A binder at this site had to deal with mixed chemistry: nonpolar side chains, acidic and basic residues, and exposed backbone, spread over helices, loops and a short piece of strand. The target was a response regulatory domain-containing protein from the Parcubacteria group, possibly just one domain of it, and the binder was a nanobody. All structures and binding effects described here came from computation, not measurement.

Target sequence: MHKRKVLIGEDEKNISEMYKIAFEKFGYNAVTASNGKEVIDVAQKELPDIVLLDINMPIKDGFQVLKDISEQEDIYQIFRSIPVVILSNYNNPQDIDYCMRMGAQDYIIKSEWTPADIVKKIDDLLNDL

Starting nanobody: QVQLVESGGGLVQTGDSLRLSCAASGRISSNYIMGWFRQAPGKERELVAAIILKVGITYYADFAKGRFTISRDNAKNMLYLRMSSLKPEDTAVYYCAARKQGLGFDRPDVVDYWGQGTQVTVSS

The predicted pose of the binder on its target:
């Protein structure tokens, strides 16, 4: 049975596990990464159908991940067919504008939605693509 | 399925303005980016301008900033490129393009749908 795979880039384990459980309940295969460097490494290894990317992470934050994708050809090739959705508490319009201009598929503010709502949004997105 | 048909190309003089139109058939969801690419003889296809449908954010290549304007008419399912202060260097085939929103949207290899192209020729 083929399941869609989500990569959750989130440094806070309780939050990461909460989303992992929510996606698995909906039938997804969920894998996690706890910093931006790990997001890139895991994406290369797992080839997920979608990446949920927090901005505020240690070592390499979500802004730097987006920048690396845009500037480094080998990293771009990993992500060229993988949508990246920002999942963050940062609600600053300039941050949202920056991420969307970098090619993020969407920007979801965590505090505005339940985990189940976010799973539904992602599922709807993947069905539309 | 999306079909894109360009029109409005032609021969113009340096300094003229010209408006390109792109009619899209079928439904293009808000999860798409639409844009214009151009290809001059012997050169690779390059992005001119794009609009991210979900948020309405526009992007312009450096050569287009201040001279070209991308816009969309949702009611008519039309995409436009208004080009002003045209130069001989703008001579190219111009292509309407649509792609699913994603990283690297300025790259031709990720475009899902191309139009047939319309020739713009700018004489001295």
């Amino acid at each position: 049975m083929h399941k869609r795979k989500v990569l959750i880039g989130e440094d806070e384990k309780n939050i990461s596990e909460m989303y992992k459980i929510a996606f698995e309940k909906f039938g997804y295969n969920a894998v996690t990464a706890s910093n931006g460097k790990e997001v890139i490494d895991v994406a290369q290894k797992e080839l997920p159908d979608i990446v949920l990317l927090d901005i505020n992470m240690p070592i390499k934050d979500g802004f730097q991940v987006l920048k690396d994708i845009s500037e480094q050809e080998d990293i771009y090739q990993i992500f060229r067919s993988i949508p990246v959705v920002i999942l963050s508490n940062y609600n600053n319009p300039q941050d949202i504008d920056y991420c969307m201009r970098m090619g993020a598929q969407d920007y979801i503010i965590k505090s505005e939605w339940t985990p189940a709502d976010i799973v539904k949004k992602i599922d709807d997105l993947l069905n539309d693509l | 399925q999306v079909q894109l048909v360009e029109s409005g190309g032609g021969l113009v003089q340096t300094g003229d303005s010209l408006r390109l139109s792109c009619a899209a058939s079928g439904r293009i969801s808000s999860n798409y980016i639409m844009g214009w690419f151009r290809q001059a003889p012997g050169k690779e296809r390059e992005l001119v301008a794009a609009i991210i449908l979900k948020v309405g954010i526009t992007y312009y290549a450096d050569f287009a900033k201040g001279r070209f304007t991308i816009s969309r008419d949702n009611a008519k399912n039309m995409l436009y490129l208004r080009m002003s202060s045209l130069k001989p260097e703008d001579t190219a085939v111009y292509y309407c393009a649509a792609r699913k929103q994603g990283l690297g949207f300025d790259r031709p290899d990720v475009v899902d749908y191309w139009g047939q192209g319309t020739q713009v020729t700018v004489s001295s």

Residues were numbered sequentially along each chain, not by an antibody scheme. Each step was made on the running best and compared with it.

The first mutation was K54V, in the binder's CDR2. Lys54 formed a salt bridge with target Asp106, lay against it, and hydrogen-bonded to the backbone of Gln105. The modelled interaction got weaker, and the starting design stayed. The variant could not be placed reliably, but valine has neither the charge nor the reach for those bonds, a likely reason for the loss.

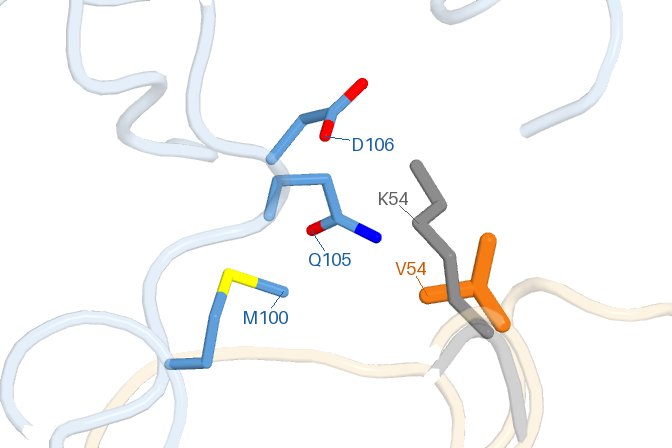
K54V near target Met100, Gln105 and Asp106, with the old side chain gray, the new one orange and target residues blue. Here and below, any dashes link polar atoms that lie close in one sampled model; the description keeps to bonds found in a majority of the models.

G102K put a long, charged side chain in CDR3, where Gly102 only grazed target Gly103 and Gln105. The variant scored level with the running best and was not kept. Lys102 rested on target Ser81, while binder Leu103 lost its backbone hydrogen bond to target Gly103, so gain and loss may have cancelled.

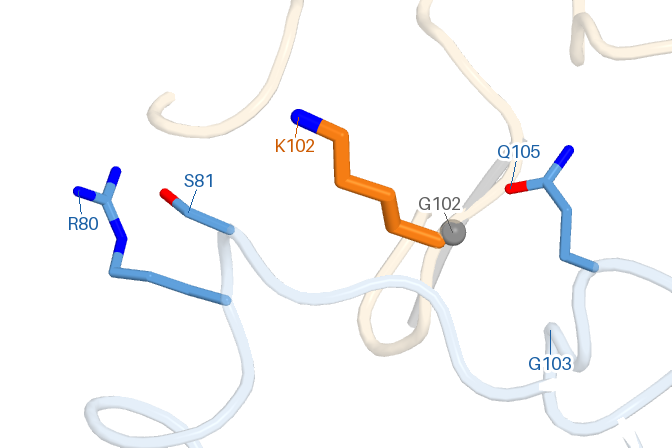
G102K with target Arg80, Ser81, Gly103 and Gln105.

R107A shortened CDR3's Arg107, which paired with target Glu73 in a salt bridge and leaned on Tyr76. It underperformed in silico and was dropped. No dependable pose emerged; presumably a methyl group could replace neither the charge nor the contact with the ring.

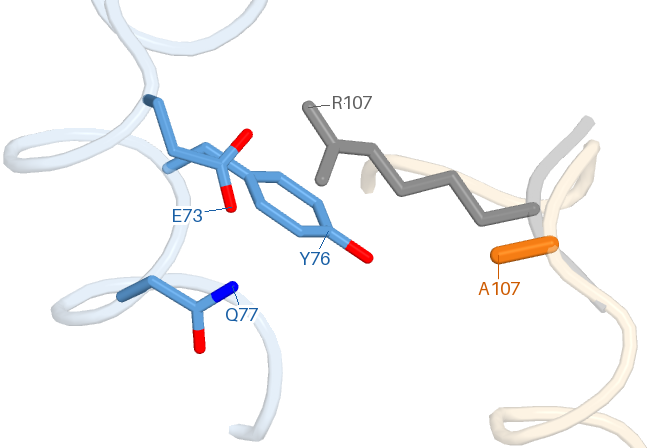
R107A with target Glu73, Tyr76 and Gln77.

R107V exchanged the same arginine, the partner of target Glu73 and Tyr76, for a branched nonpolar residue. This scored far below the running best. Again the binding geometry was uncertain, but more nonpolar bulk than alanine offered was apparently no substitute for arginine's length and charge.

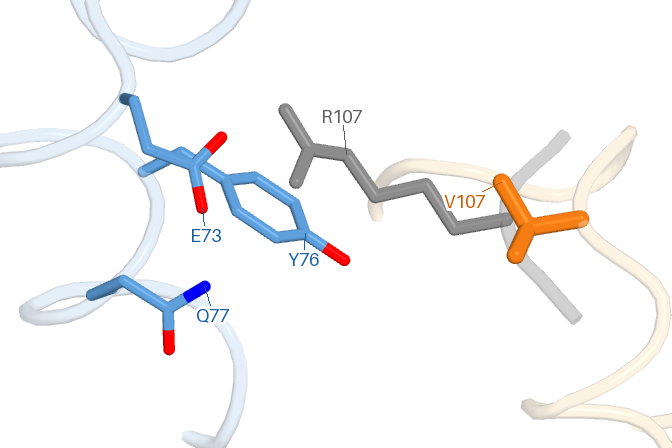
R107V beside target Glu73, Tyr76 and Gln77.

L103W enlarged CDR3's Leu103, which touched target Ile69, Val84 and Gly103 and shared a backbone hydrogen bond with that glycine. The modelled interaction got stronger, making this the running best. Trp103 kept those neighbours, added target Leu66, Tyr76, Phe79, Arg80 and Met102, and hydrogen-bonded to the backbone of Phe79 and Ile82. The indole probably filled a largely nonpolar pocket more completely while satisfying its own NH. That seemed to outweigh losing the bond to Gly103 and binder Lys100's contact with target Leu129.

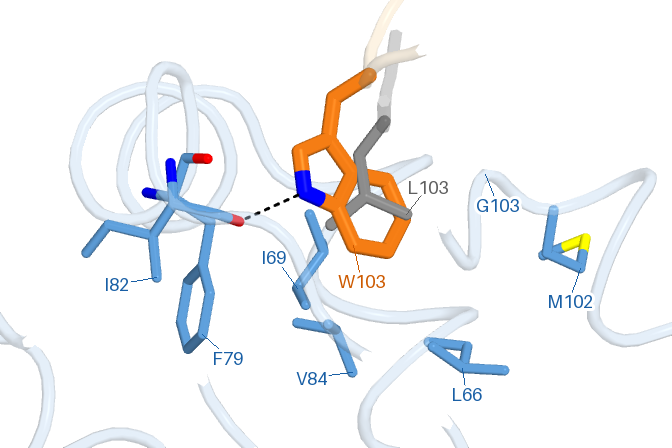
L103W among target Leu66, Ile69, Phe79, Ile82, Val84, Met102 and Gly103.

In CDR1, N31I replaced an asparagine that hydrogen-bonded to target Asp128. The mutation was expected to hurt and was discarded. Ile31 found no stable partner, and the bonds from binder Thr58 to target Arg101 and from binder Gln101 to the target backbone disappeared. New contacts by binder Ser30 and Tyr32 apparently could not make up for the missing polar interactions.

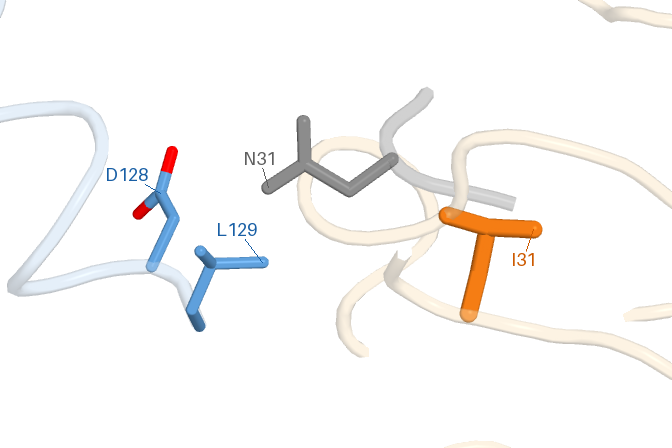
N31I with target Asp128 and Leu129.

W103V put a small branched residue where the binder's tryptophan spanned the pocket and bonded to the backbone of target Phe79 and Ile82. It scored below the running best, so Trp103 stayed. Valine still touched target Ile69, Tyr76, Phe79 and Gly103 but made no hydrogen bonds, and it likely left the pocket underfilled.

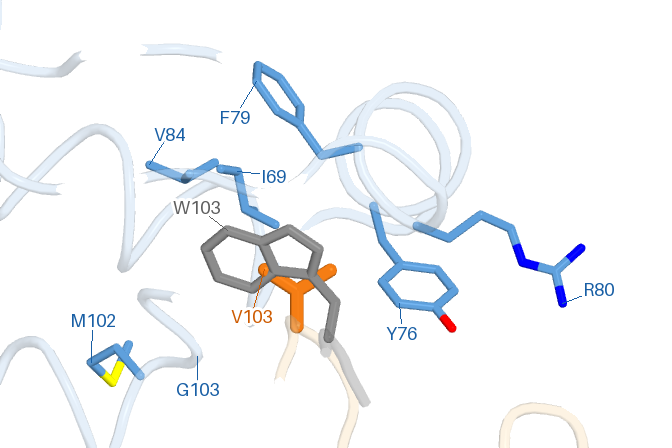
W103V among target Ile69, Tyr76, Phe79, Arg80, Val84, Met102 and Gly103.

I57E brought a negative charge to CDR2, where Ile57 lay against target Asp97, Met100 and Arg101. Predicted binding was essentially unchanged, and isoleucine was retained. Glu57 formed a salt bridge with Arg101 but sat close to the like charge of Asp97. These effects may have offset each other, though contacts also came and went elsewhere.

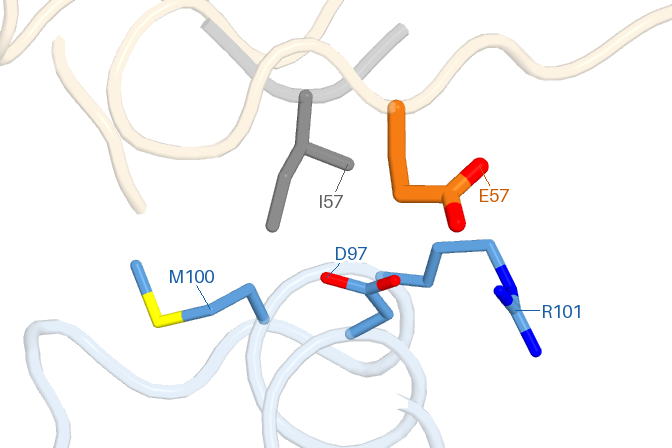
I57E with target Asp97, Met100 and Arg101.

The next step, V55L, lengthened a CDR2 side chain resting on target Met100. It made no appreciable difference in silico and was not adopted. Leucine met the same methionine, suggesting that the extra carbon found nothing more to cover.

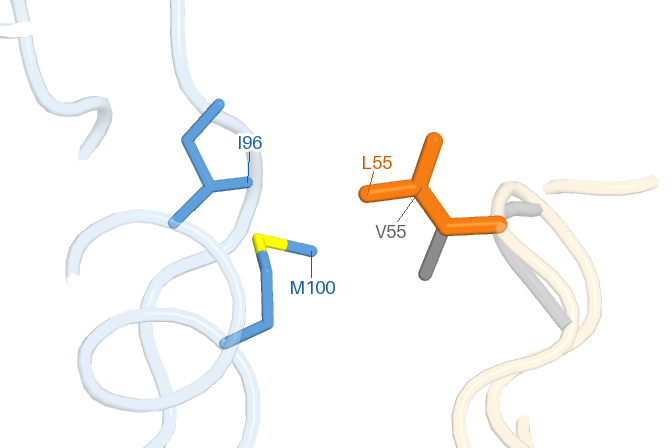
V55L beside target Ile96 and Met100.

I57P placed a proline at the binder's contact with target Asp97, Met100 and Arg101. The modelled interaction weakened, leaving the running best as it was. Pro57 only brushed Asp97, so lost packing was the probable cause, perhaps compounded by proline's restricted backbone.

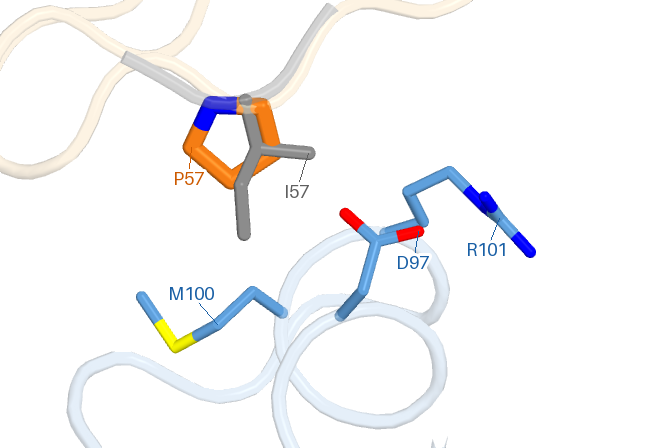
I57P with target Asp97, Met100 and Arg101.

Q101L removed the amide of CDR3's Gln101, which touched target Gln105 and hydrogen-bonded to the backbone there and at Ala104. The variant outperformed the running best in silico, and L103W+Q101L was carried forward. Leu101 settled against target Ser81 and Pro83 instead. Binder Asn31 gained a backbone hydrogen bond to target Gln105 and contact with Leu125, and binder Arg99 bonded to the backbone of target Arg80, while binder Thr58 lost its bond to target Arg101. Leucine plausibly suited the nonpolar proline ring, although the wider rearrangement may also have contributed.

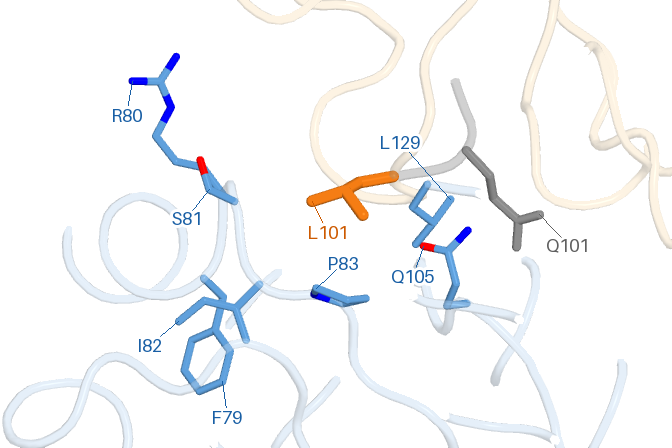
Q101L with target Phe79 through Pro83, Gln105 and Leu129.

S29D changed the CDR1 serine that hydrogen-bonded to target Asp128. Predicted binding became much weaker, and the serine stayed. Asp29 held no lasting contact, and nearby binder Asn31 let go of target Gln105, Leu125 and Asp128. Repulsion between carboxylates probably displaced the loop, a cost that new contacts in the other loops did not repay.

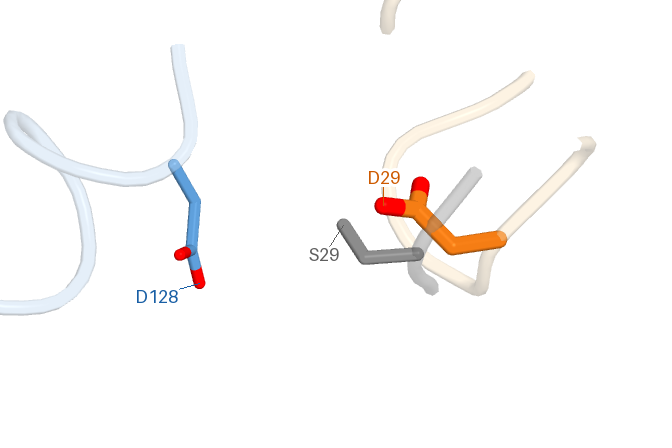
S29D beside target Asp128.

I57L swapped the binder's isoleucine, then touching target Asp97 and Arg101, for its isomer. The two scored about alike, and the running best stood. Leucine kept both contacts, and binder Thr58 regained its bond to target Arg101. The exact branching seemed to matter little here.

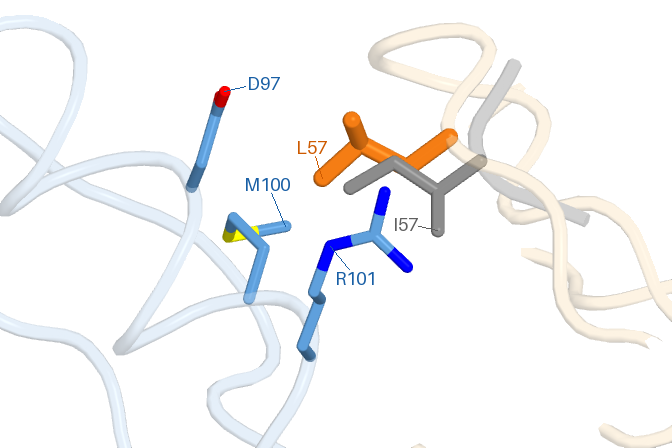
I57L with target Asp97, Met100 and Arg101.

R107S offered a small polar side chain in place of the binder arginine that engaged target Glu73 and Tyr76. It underperformed by a wide margin in silico. Ser107 made no consistent contact, and binder Asn31 and Arg99 lost interactions while Thr58 and Leu101 gained some. As with alanine and valine, the missing reach and positive charge were the likely explanation.

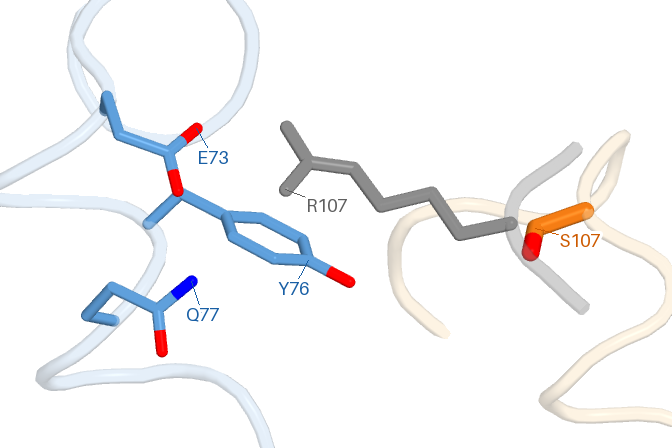
R107S with target Glu73, Tyr76 and Gln77.

W103P replaced the binder's indole, which reached target Leu66, Val84 and Met102 and bonded to the pocket's backbone. The modelled interaction got far weaker, and the mutation was rejected. Proline touched only target Ile69 and Tyr76, and contacts shifted in all the CDRs. It probably both emptied the pocket and altered the loop's shape.

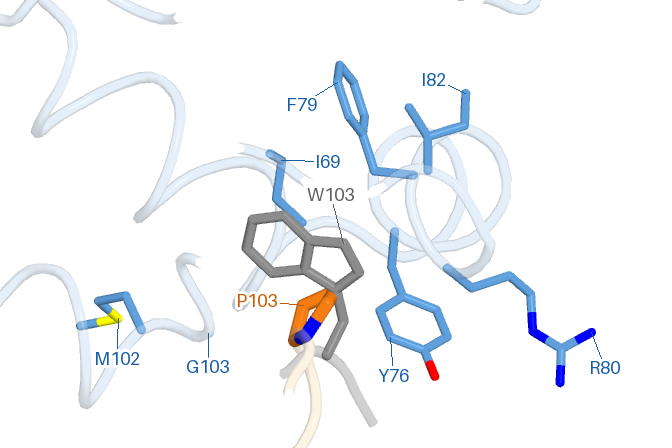
W103P among target Ile69, Tyr76, Phe79, Arg80, Ile82, Met102 and Gly103.

G102A added a methyl group to the CDR3 glycine that skimmed target Gly103 and Gln105. It was expected neither to help nor to hurt, so glycine remained. Ala102 lay against both residues and made a backbone hydrogen bond to Gln105, and binder Thr58 bonded to target Arg101. The contacts did not explain why these additions brought no gain.

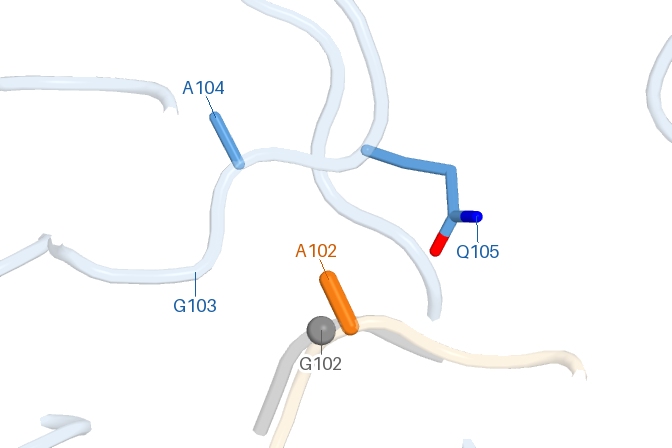
G102A with target Gly103, Ala104 and Gln105.

W103D introduced a carboxylate where binder Trp103 sat among target Leu66, Ile69, Tyr76, Val84 and Met102. The variant scored far below the running best and was set aside. It gave no trustworthy pose, but burying a short, charged side chain in that nonpolar pocket would likely cost hydration as well as packing.

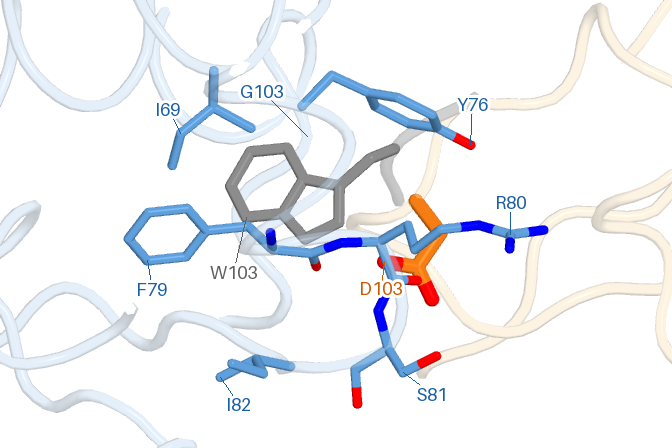
W103D laid onto the earlier design's pose, with target Ile69, Tyr76, Phe79 through Ile82 and Gly103.

The best design overall was L103W+Q101L. It scored far above the starting nanobody in silico, and its interface was predicted with moderate confidence.

Final nanobody: QVQLVESGGGLVQTGDSLRLSCAASGRISSNYIMGWFRQAPGKERELVAAIILKVGITYYADFAKGRFTISRDNAKNMLYLRMSSLKPEDTAVYYCAARKLGWGFDRPDVVDYWGQGTQVTVSS

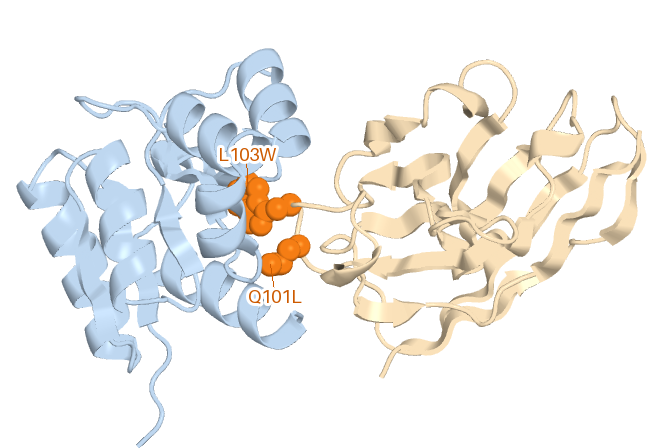
The whole final complex, with the target pale blue, the binder pale orange and the side chains of binder Leu101 and Trp103 as orange spheres.

The predictions favored an interface centred on CDR3. Binder position 103 did best with tryptophan, large enough for the nonpolar pocket and able to hydrogen-bond to its backbone; leucine and valine fell short, and proline and aspartate far short. Position 101 preferred leucine, against target Ser81 and Pro83, to glutamine. Position 107 called for arginine's long, positive side chain at target Glu73 and Tyr76, with every short replacement tried expected to hurt.

Around that centre, the models favored keeping binder Lys54 opposite target Asp106, and the hydrogen-bond donors Ser29 and Asn31 facing target Asp128. Binder positions 55, 57 and 102 tolerated some change without predicted benefit. Beyond shrinking Trp103 or Arg107, the changes to avoid were a negative charge at 29, nonpolar replacements at 31 or 54, and proline at 57.